The target is an N-acetyltransferase domain-containing protein from Tumebacillus.

Target sequence: MKLTGNRVYLRPLTQEDVASLVRYHERNQEFFVQFEPTRPGHSYSGEAVVQQIERAAQAWDRDEAYLFGVFSQEADELVGRIGINFVRRGPQQSGMIGYSIDQAQNGKGLGSEAVRLCTGFGFEQLGLHRMEAGIMPINTGSKRLVAKAGYQFEGIHRKSLLVQEVWVDLEHWAILDEDWERLNTSQNS

Starting minibinder sequence: SIWAEMEAELRRRFRREVAEKLEEARRRGDGDDDEALAALAAELSSEDGFQDLRHDFLSRILV

Computed backbone of the complex, before any changes:
């Protein structure tokens, strides 16, 4: 499975990508840690990354999550990760988008395109009704990316997650399949 | 809440993962050593193992 855009393409990560993913985490660690739950002793070692890739492949086969590496078209390099997590079928038909983009690549449109491709995959390939995002209020970059893709603000879950020993608010954003269809129809006018 | 649903789902996935690893170990090591399998079960079922899985999941959904 490969989702091709103008500036990026998305594909599942395999064990051949372990070294690239380890380096991705290492070069972005200081920036990303402010948005991650606390975990003493955690590392993105090669062994941990091997297990993460294996879990992602199993989750994909079980319709539980769909995870992609984000690769630049220009350099054919791993510059991010994006996925649909916590897939719920039955009466919800929903998934939760999550992503990170290489800090060095900010401002180049790579994140916007990745979000658009992944959101399209959720509606068009998975047949979901609803795509959700939980975003810390201070992460204005992430909020701009989902807003640009058509996600709408729905509210705040006050102090709902512990991040770095602080209970943080999470903004909830969502886009519906009818919103996505309307956006694609309007592009032809 | 959605967070409680996520926590419960992560606990189910963790139990499934442990069970699969134990079944694989039983097939390869053969069940003649119940004490070794019990020790492995305790190791695999640790709270640290669950926290590894949980951190991986949350780091993927928080943007």
């Amino acid at each position: 499975m490969k989702l091709t855009g103008n500036r990026v393409y998305l594909r599942p990560l395999t064990q051949e990508d372990v070294a690239s993913l380890v380096r991705y985490h290492e070069r972005n660690q200081e920036f990303f840690v402010q948005f991650e739950p606390t975990r003493p002793g955690h590392s993105y070692s090669g062994e941990a990354v091997v297990q993460q890739i294996e879990r992602a492949a199993q989750a994909w086969d079980r319709d539980e999550a769909y995870l992609f590496g984000v690769f630049s078209q220009e350099a054919d390099e791993l510059v991010g990760r994006i996925g649909i997590n916590f897939v719920r079928r039955g009466p919800q038909q929903s998934g939760m988008i999550g992503y990170s983009i290489d800090q060095a690549q900010n401002g180049k449109g790579l994140g916007s395109e990745a979000v658009r491709l992944c959101t399209g995959f959720g509606f068009e390939q998975l047949g979901l009704h609803r795509m959700e995002a939980g975003i810390m209020p201070i992460n204005t970059g992430s909020k701009r990316l989902v807003a640009k893709a058509g996600y709408q603000f729905e509210g705040i879950h006050r102090k709902s997650l512990l991040v770095q020993e602080v209970w943080v608010d999470l903004e909830h954003w969502a886009i519906l399949d009818e919103d996505w269809e309307r956006l694609n129809t309007s592009q032809n006018s | 809440s959605i967070w409680a649903e996520m926590e419960a789902e992560l606990r189910r996935r963790f139990r499934r993962e442990v069970a699969e690893k134990l079944e694989e170990a039983r097939r390869r090591g053969d069940g003649d050593d119940d004490e070794a399998l019990a020790a492995l079960a305790a190791e695999l079922s640790s709270e640290d193992g669950f926290q590894d899985l949980r951190h991986d999941f949350l780091s993927r959904i928080l943007v």

All structures and binding effects here were computed, and only experiments could confirm them.

## Candidate 1

Had the binder taken on E17L+E20I+D52M, the predicted result would have been a large loss of binding. In the starting design, the first baseline, binder E17, E20 and D52 formed salt bridges with target R55, R62 and R39, respectively. Hydrophobic side chains cannot pair with those charges, which probably mattered, although the candidate could not be placed reliably enough to show its contacts.

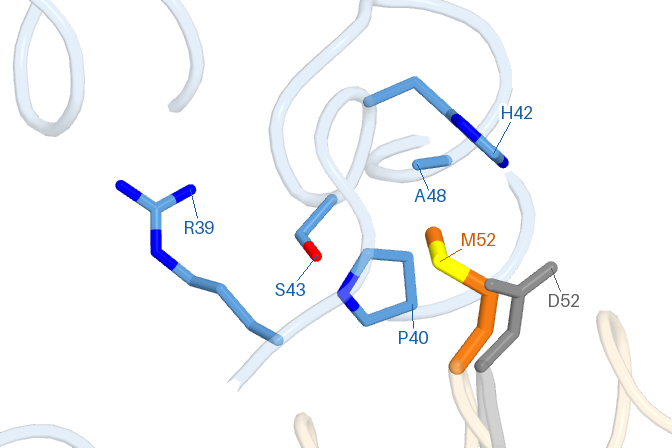
D52M near target R39 and P40, with the old side chain in gray, the new in orange and target residues in blue. These views use one predicted model apiece and draw its polar contacts as dashes; the text counts only contacts that most of the models share.

## Candidate 2

With R13K+E20N in place, the target was predicted to be engaged worse than by the baseline. On the binder's first helix, K13 kept the arginine's salt bridge to target E64, but the shorter, neutral N20 lost the bridge to target R62 and found no lasting partner. That lost charge pair was the likelier cause, though neither replacement was tested alone.

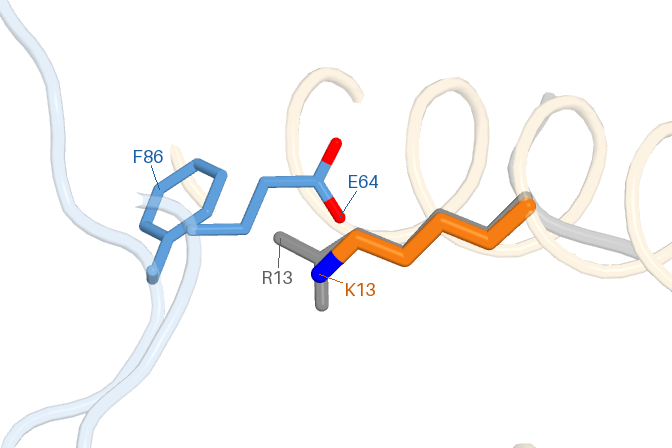
R13K beside target E64 and F86.

## Candidate 3

In summary, I2V+R13Y+R16K was computed to be neutral, and the baseline stood. Binder V2 lost the isoleucine's contact with target F86. Binder Y13 gave up the salt bridge to target E64 but lay against both E64 and F86, while binder K16 preserved its own bridge to E64. New packing may have offset the losses.

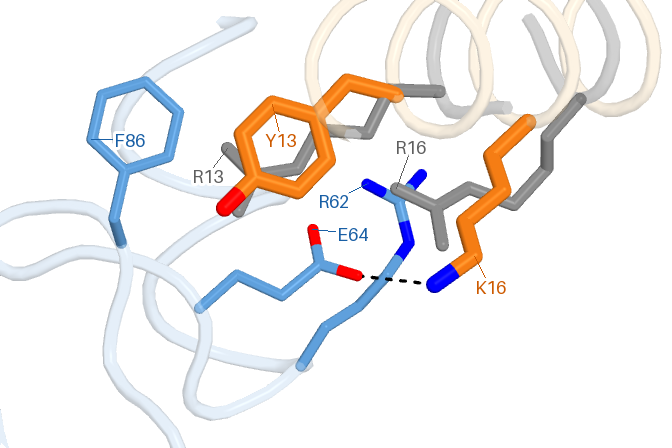
R16K and R13Y with target R62, E64 and F86.

## Candidate 4

F57W+S59F+R60Y was flagged as possibly leaving predicted affinity unchanged, and was not kept. In the binder's third helix, W57 left target F86 for a patch including A65, L67 and N85. Binder F59 rested against target R81 in place of a backbone hydrogen bond, and Y60 met target L67, removing a positive charge near R81. The added aromatic surface brought no evident net benefit.

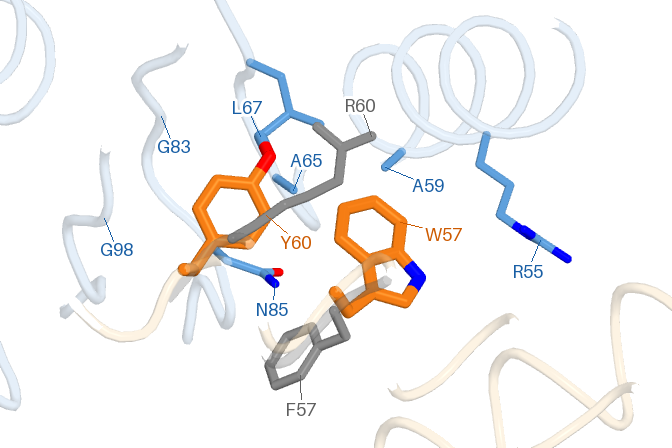
R60Y and F57W among target R55, A65, L67 and N85.

## Candidate 5

What R16E+Q51L did to predicted binding was weaken it greatly. Binder R16 had lain against target R62, despite their like charges, and bridged to target E64. Glutamate lost these contacts and put acid beside acid, a plausible reason for the drop. Closer contact between binder L51 and target R39 did not compensate.

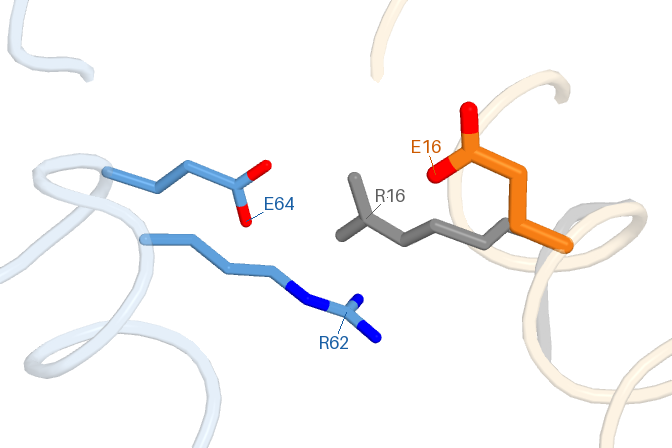
R16E near target R62 and E64.

## Candidate 6

Giving the binder R60L+I61T resulted in an improvement in predicted binding, and this became the baseline. Binder R60 had sat near the like-charged target R81. In a shifted pose, L60 packed against target L161 and L170 and made a backbone hydrogen bond with Y99.

Binder position 61 moved from target N85 and M96 to Y99, with hydrogen bonds to target N139 and S142. Relief of repulsion and new polar contacts could both have helped.

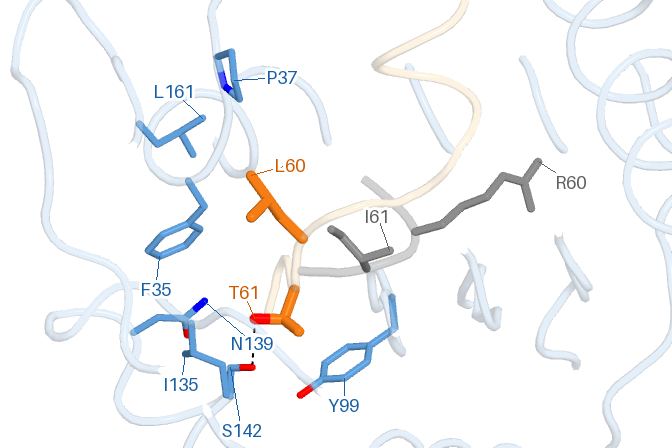
R60L and I61T near target Y99, N139, S142 and L161, with the old binder laid onto the new pose.

## Candidate 7

With D52E+L53F+L60Q added, the modelled binder engaged the target better than the baseline did, and all three were carried forward. The pose shifted again. The longer binder E52 exchanged target R39 for a salt bridge with R55 and a hydrogen bond with target Q52. Binder F53 stayed against target R55, Q60 settled on target L67, and T61 now hydrogen bonded to target N85. With so much moving, no single replacement could take the credit.

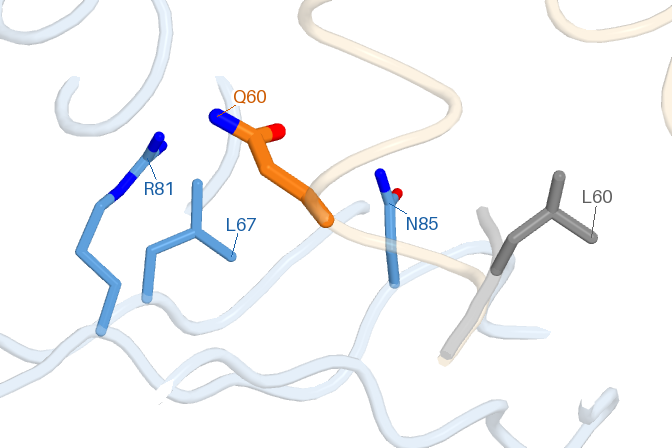
L60Q near target L67, R81 and N85, with the old binder laid onto the new pose.

## Candidate 8

Overall, I2L+H55F was a predicted setback. Binder L2 kept target F86 but lost R88. Binder F55 traded the histidine's hydrogen bond to target E36 for broad contact with the target loop from E36 to Y44. Meanwhile, binder E52 switched from target Q52 and R55 to R39 and H42. The extra packing apparently did not pay for these changes.

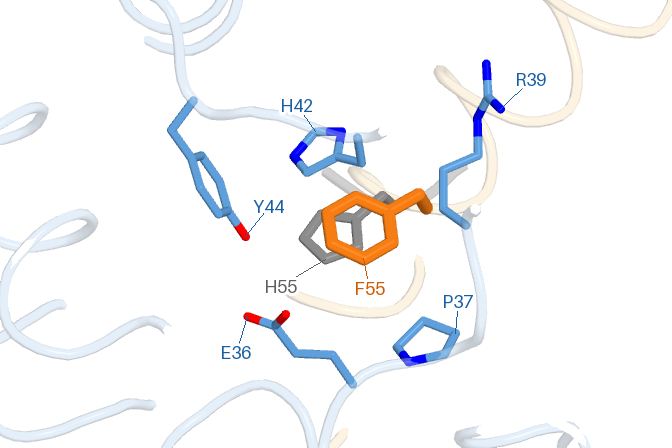
H55F against target E36, P37, R39, H42 and Y44.

## Candidate 9

The flag on R13L+Q51R+E52L was a possible loss of predicted affinity. Binder R13 had salt bridged to target E64 and hydrogen bonded to its backbone and to target N85, whereas leucine only grazed E64. Binder L52 lost the polar links to target Q52 and R55 and, like the new binder R51, lay against target P40. Nonpolar contact seemed a poor substitute for those pairings.

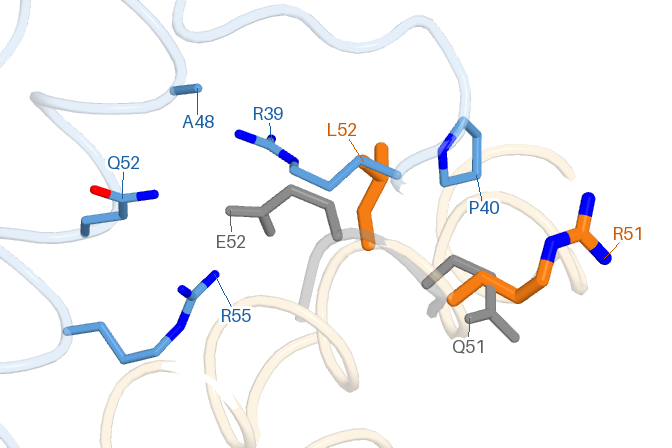
E52L and Q51R with target R39, P40, Q52 and R55.

## Candidate 10

The effect of E5W+T61Q+V63S was to weaken computed binding sharply. Binder W5 touched target F86 and R88 but could not keep the salt bridge to R88, and Q61 lost the threonine's hydrogen bond to target N85. At the binder's C-terminus, polar S63 left the largely hydrophobic site at target Y99 and I135 and lost the backbone bond to G134. Any of these could have contributed.

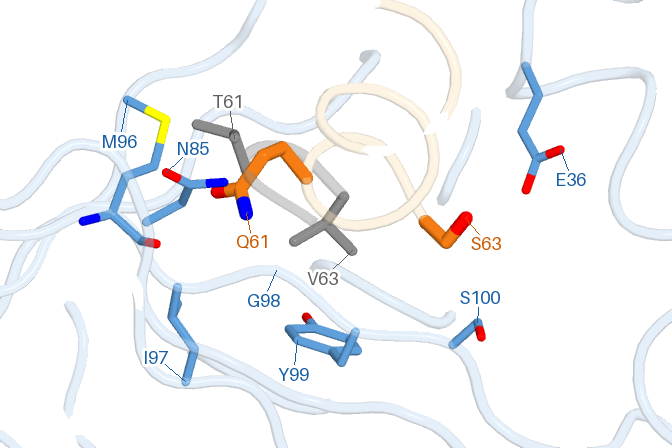
V63S and T61Q near target N85, M96, Y99 and S100.

## Candidate 11

Had the binder adopted R13L+Q60R+T61I, the expected result would have been a loss of binding. Leucine again removed binder R13's network with target E64 and N85. The other replacements restored starting residues: binder R60 left target L67, though its backbone bonded to N85, and I61 packed where threonine had but lacked a hydroxyl for target N85. Lost polar contacts were again a reasonable explanation.

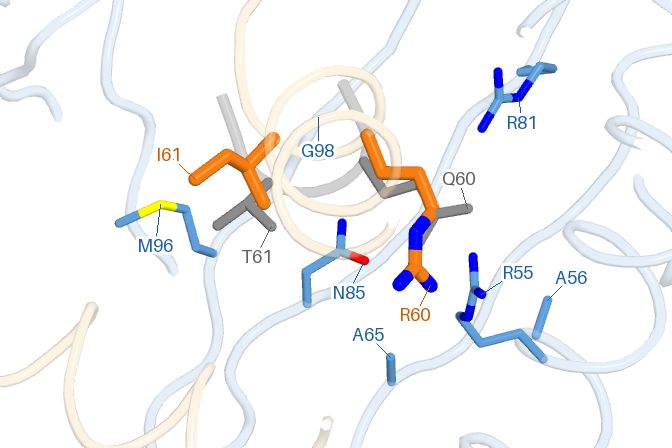
Q60R and T61I with target R81, N85 and M96.

## Candidate 12

With R13K+L58F+Q60H in place, predicted engagement was far worse than the baseline's. Binder K13 kept only the salt bridge to target E64, perhaps because lysine cannot spread hydrogen bonds as arginine's guanidinium group does. Binder F58 still met target P37, and H60 kept target L67 while adding R81 and N85. Binder I2 and E5 also lost contacts with target F86 and R88, respectively, but the size of the drop was only partly explained.

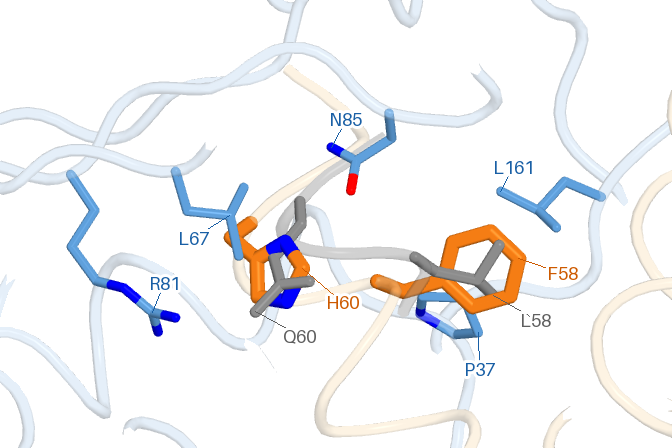
Q60H and L58F near target P37, L67, R81 and N85.

## Candidate 13

In short, M6I+L10I+V63A was a predicted improvement, and it became the baseline. Binder I6 reached target M96 as well as F86, while position 10 still had no consistent target contact. Binder A63 retained the valine's contacts with target Y99, I135 and G134, and its backbone bonded to target S142 instead of N139. A smaller nonpolar terminus may have fitted more easily, though its effect was not isolated.

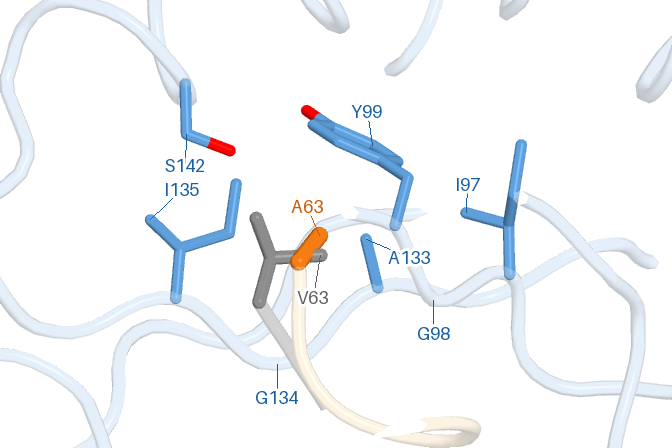
V63A among target Y99, G134, I135 and S142.

## Candidate 14

H55F+S59T was flagged as possibly making no difference to computed affinity, and was left out. Binder F55 again exchanged the hydrogen bond to target E36 for wider loop contact. Binder T59 touched target E36 and made a backbone hydrogen bond to R81, which serine had only brushed, but binder D56 lost its salt bridge to R81. Gains and losses appeared to cancel.

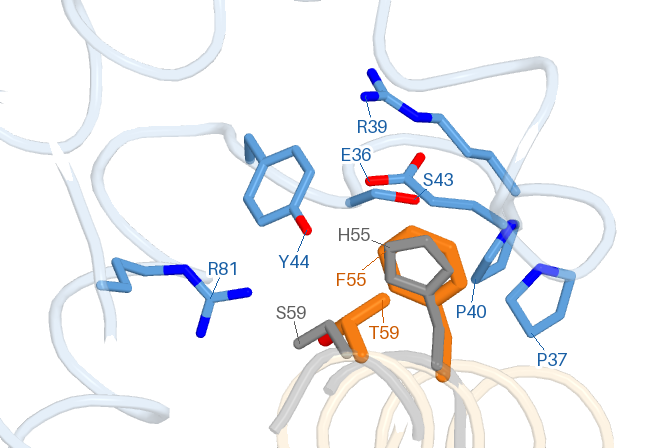
H55F and S59T with target E36, P37, Y44 and R81.

## Candidate 15

What Q51N+F57W+Q60F did to modelled binding was weaken it. The shorter binder N51 nearly lost target P40. Binder W57 extended beyond target N85 to R55, A59, A65 and L67, and binder F60 added target R81 and I82 to its L67 contact. Binder E52, however, lost its hydrogen bond to target Q52, and R13 no longer packed against target E64. The larger rings may have disturbed the surrounding fit.

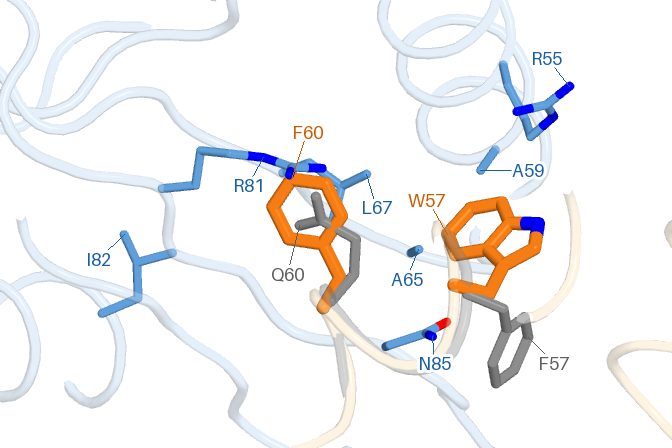
Q60F and F57W among target R55, L67, R81, I82 and N85.

## The resulting design

The best design was candidate 13, carrying M6I+L10I+D52E+L53F+R60Q+I61T+V63A. It was predicted to bind far better than the start, with a confidently modelled interface.

Final sequence: SIWAEIEAEIRRRFRREVAEKLEEARRRGDGDDDEALAALAAELSSEDGFQEFRHDFLSQTLA

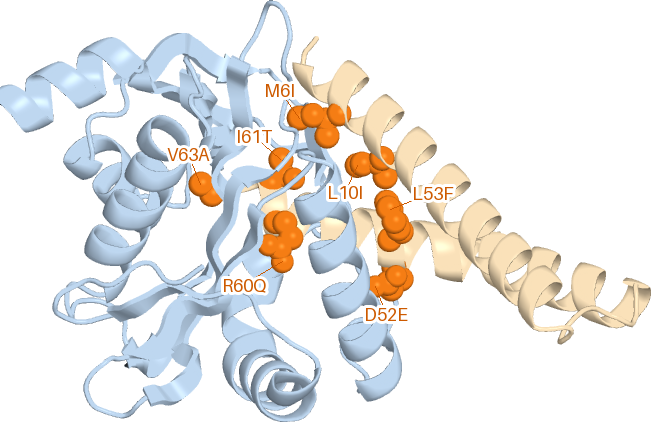
The final complex, with the target in pale blue, the binder in pale orange and side chains that differ from the start as orange spheres.

## What the predictions favored

On the binder's first helix, the predictions favored complementary charges: R13 and R16 facing target E64, and E5, E17 and E20 facing target R88, R55 and R62. Hydrophobic binder I2, W3 and I6 covered the target surface around F86, M96 and L170.

On the third helix and tail, they favored binder E52 and D56 beside target R55, neutral Q60 on target L67, T61 for a hydrogen bond to target N85, L62 against target L161 and L170, and a small nonpolar residue 63 at target Y99 and I135.

The changes to avoid were stripping or reversing the paired charges, restoring arginine at binder position 60, and making the last side chain polar. Candidates with new aromatic residues at binder positions 55 and 57 to 60 never improved, even when they touched more of the target. Since replacements always came in groups, each of these preferences remains an inference.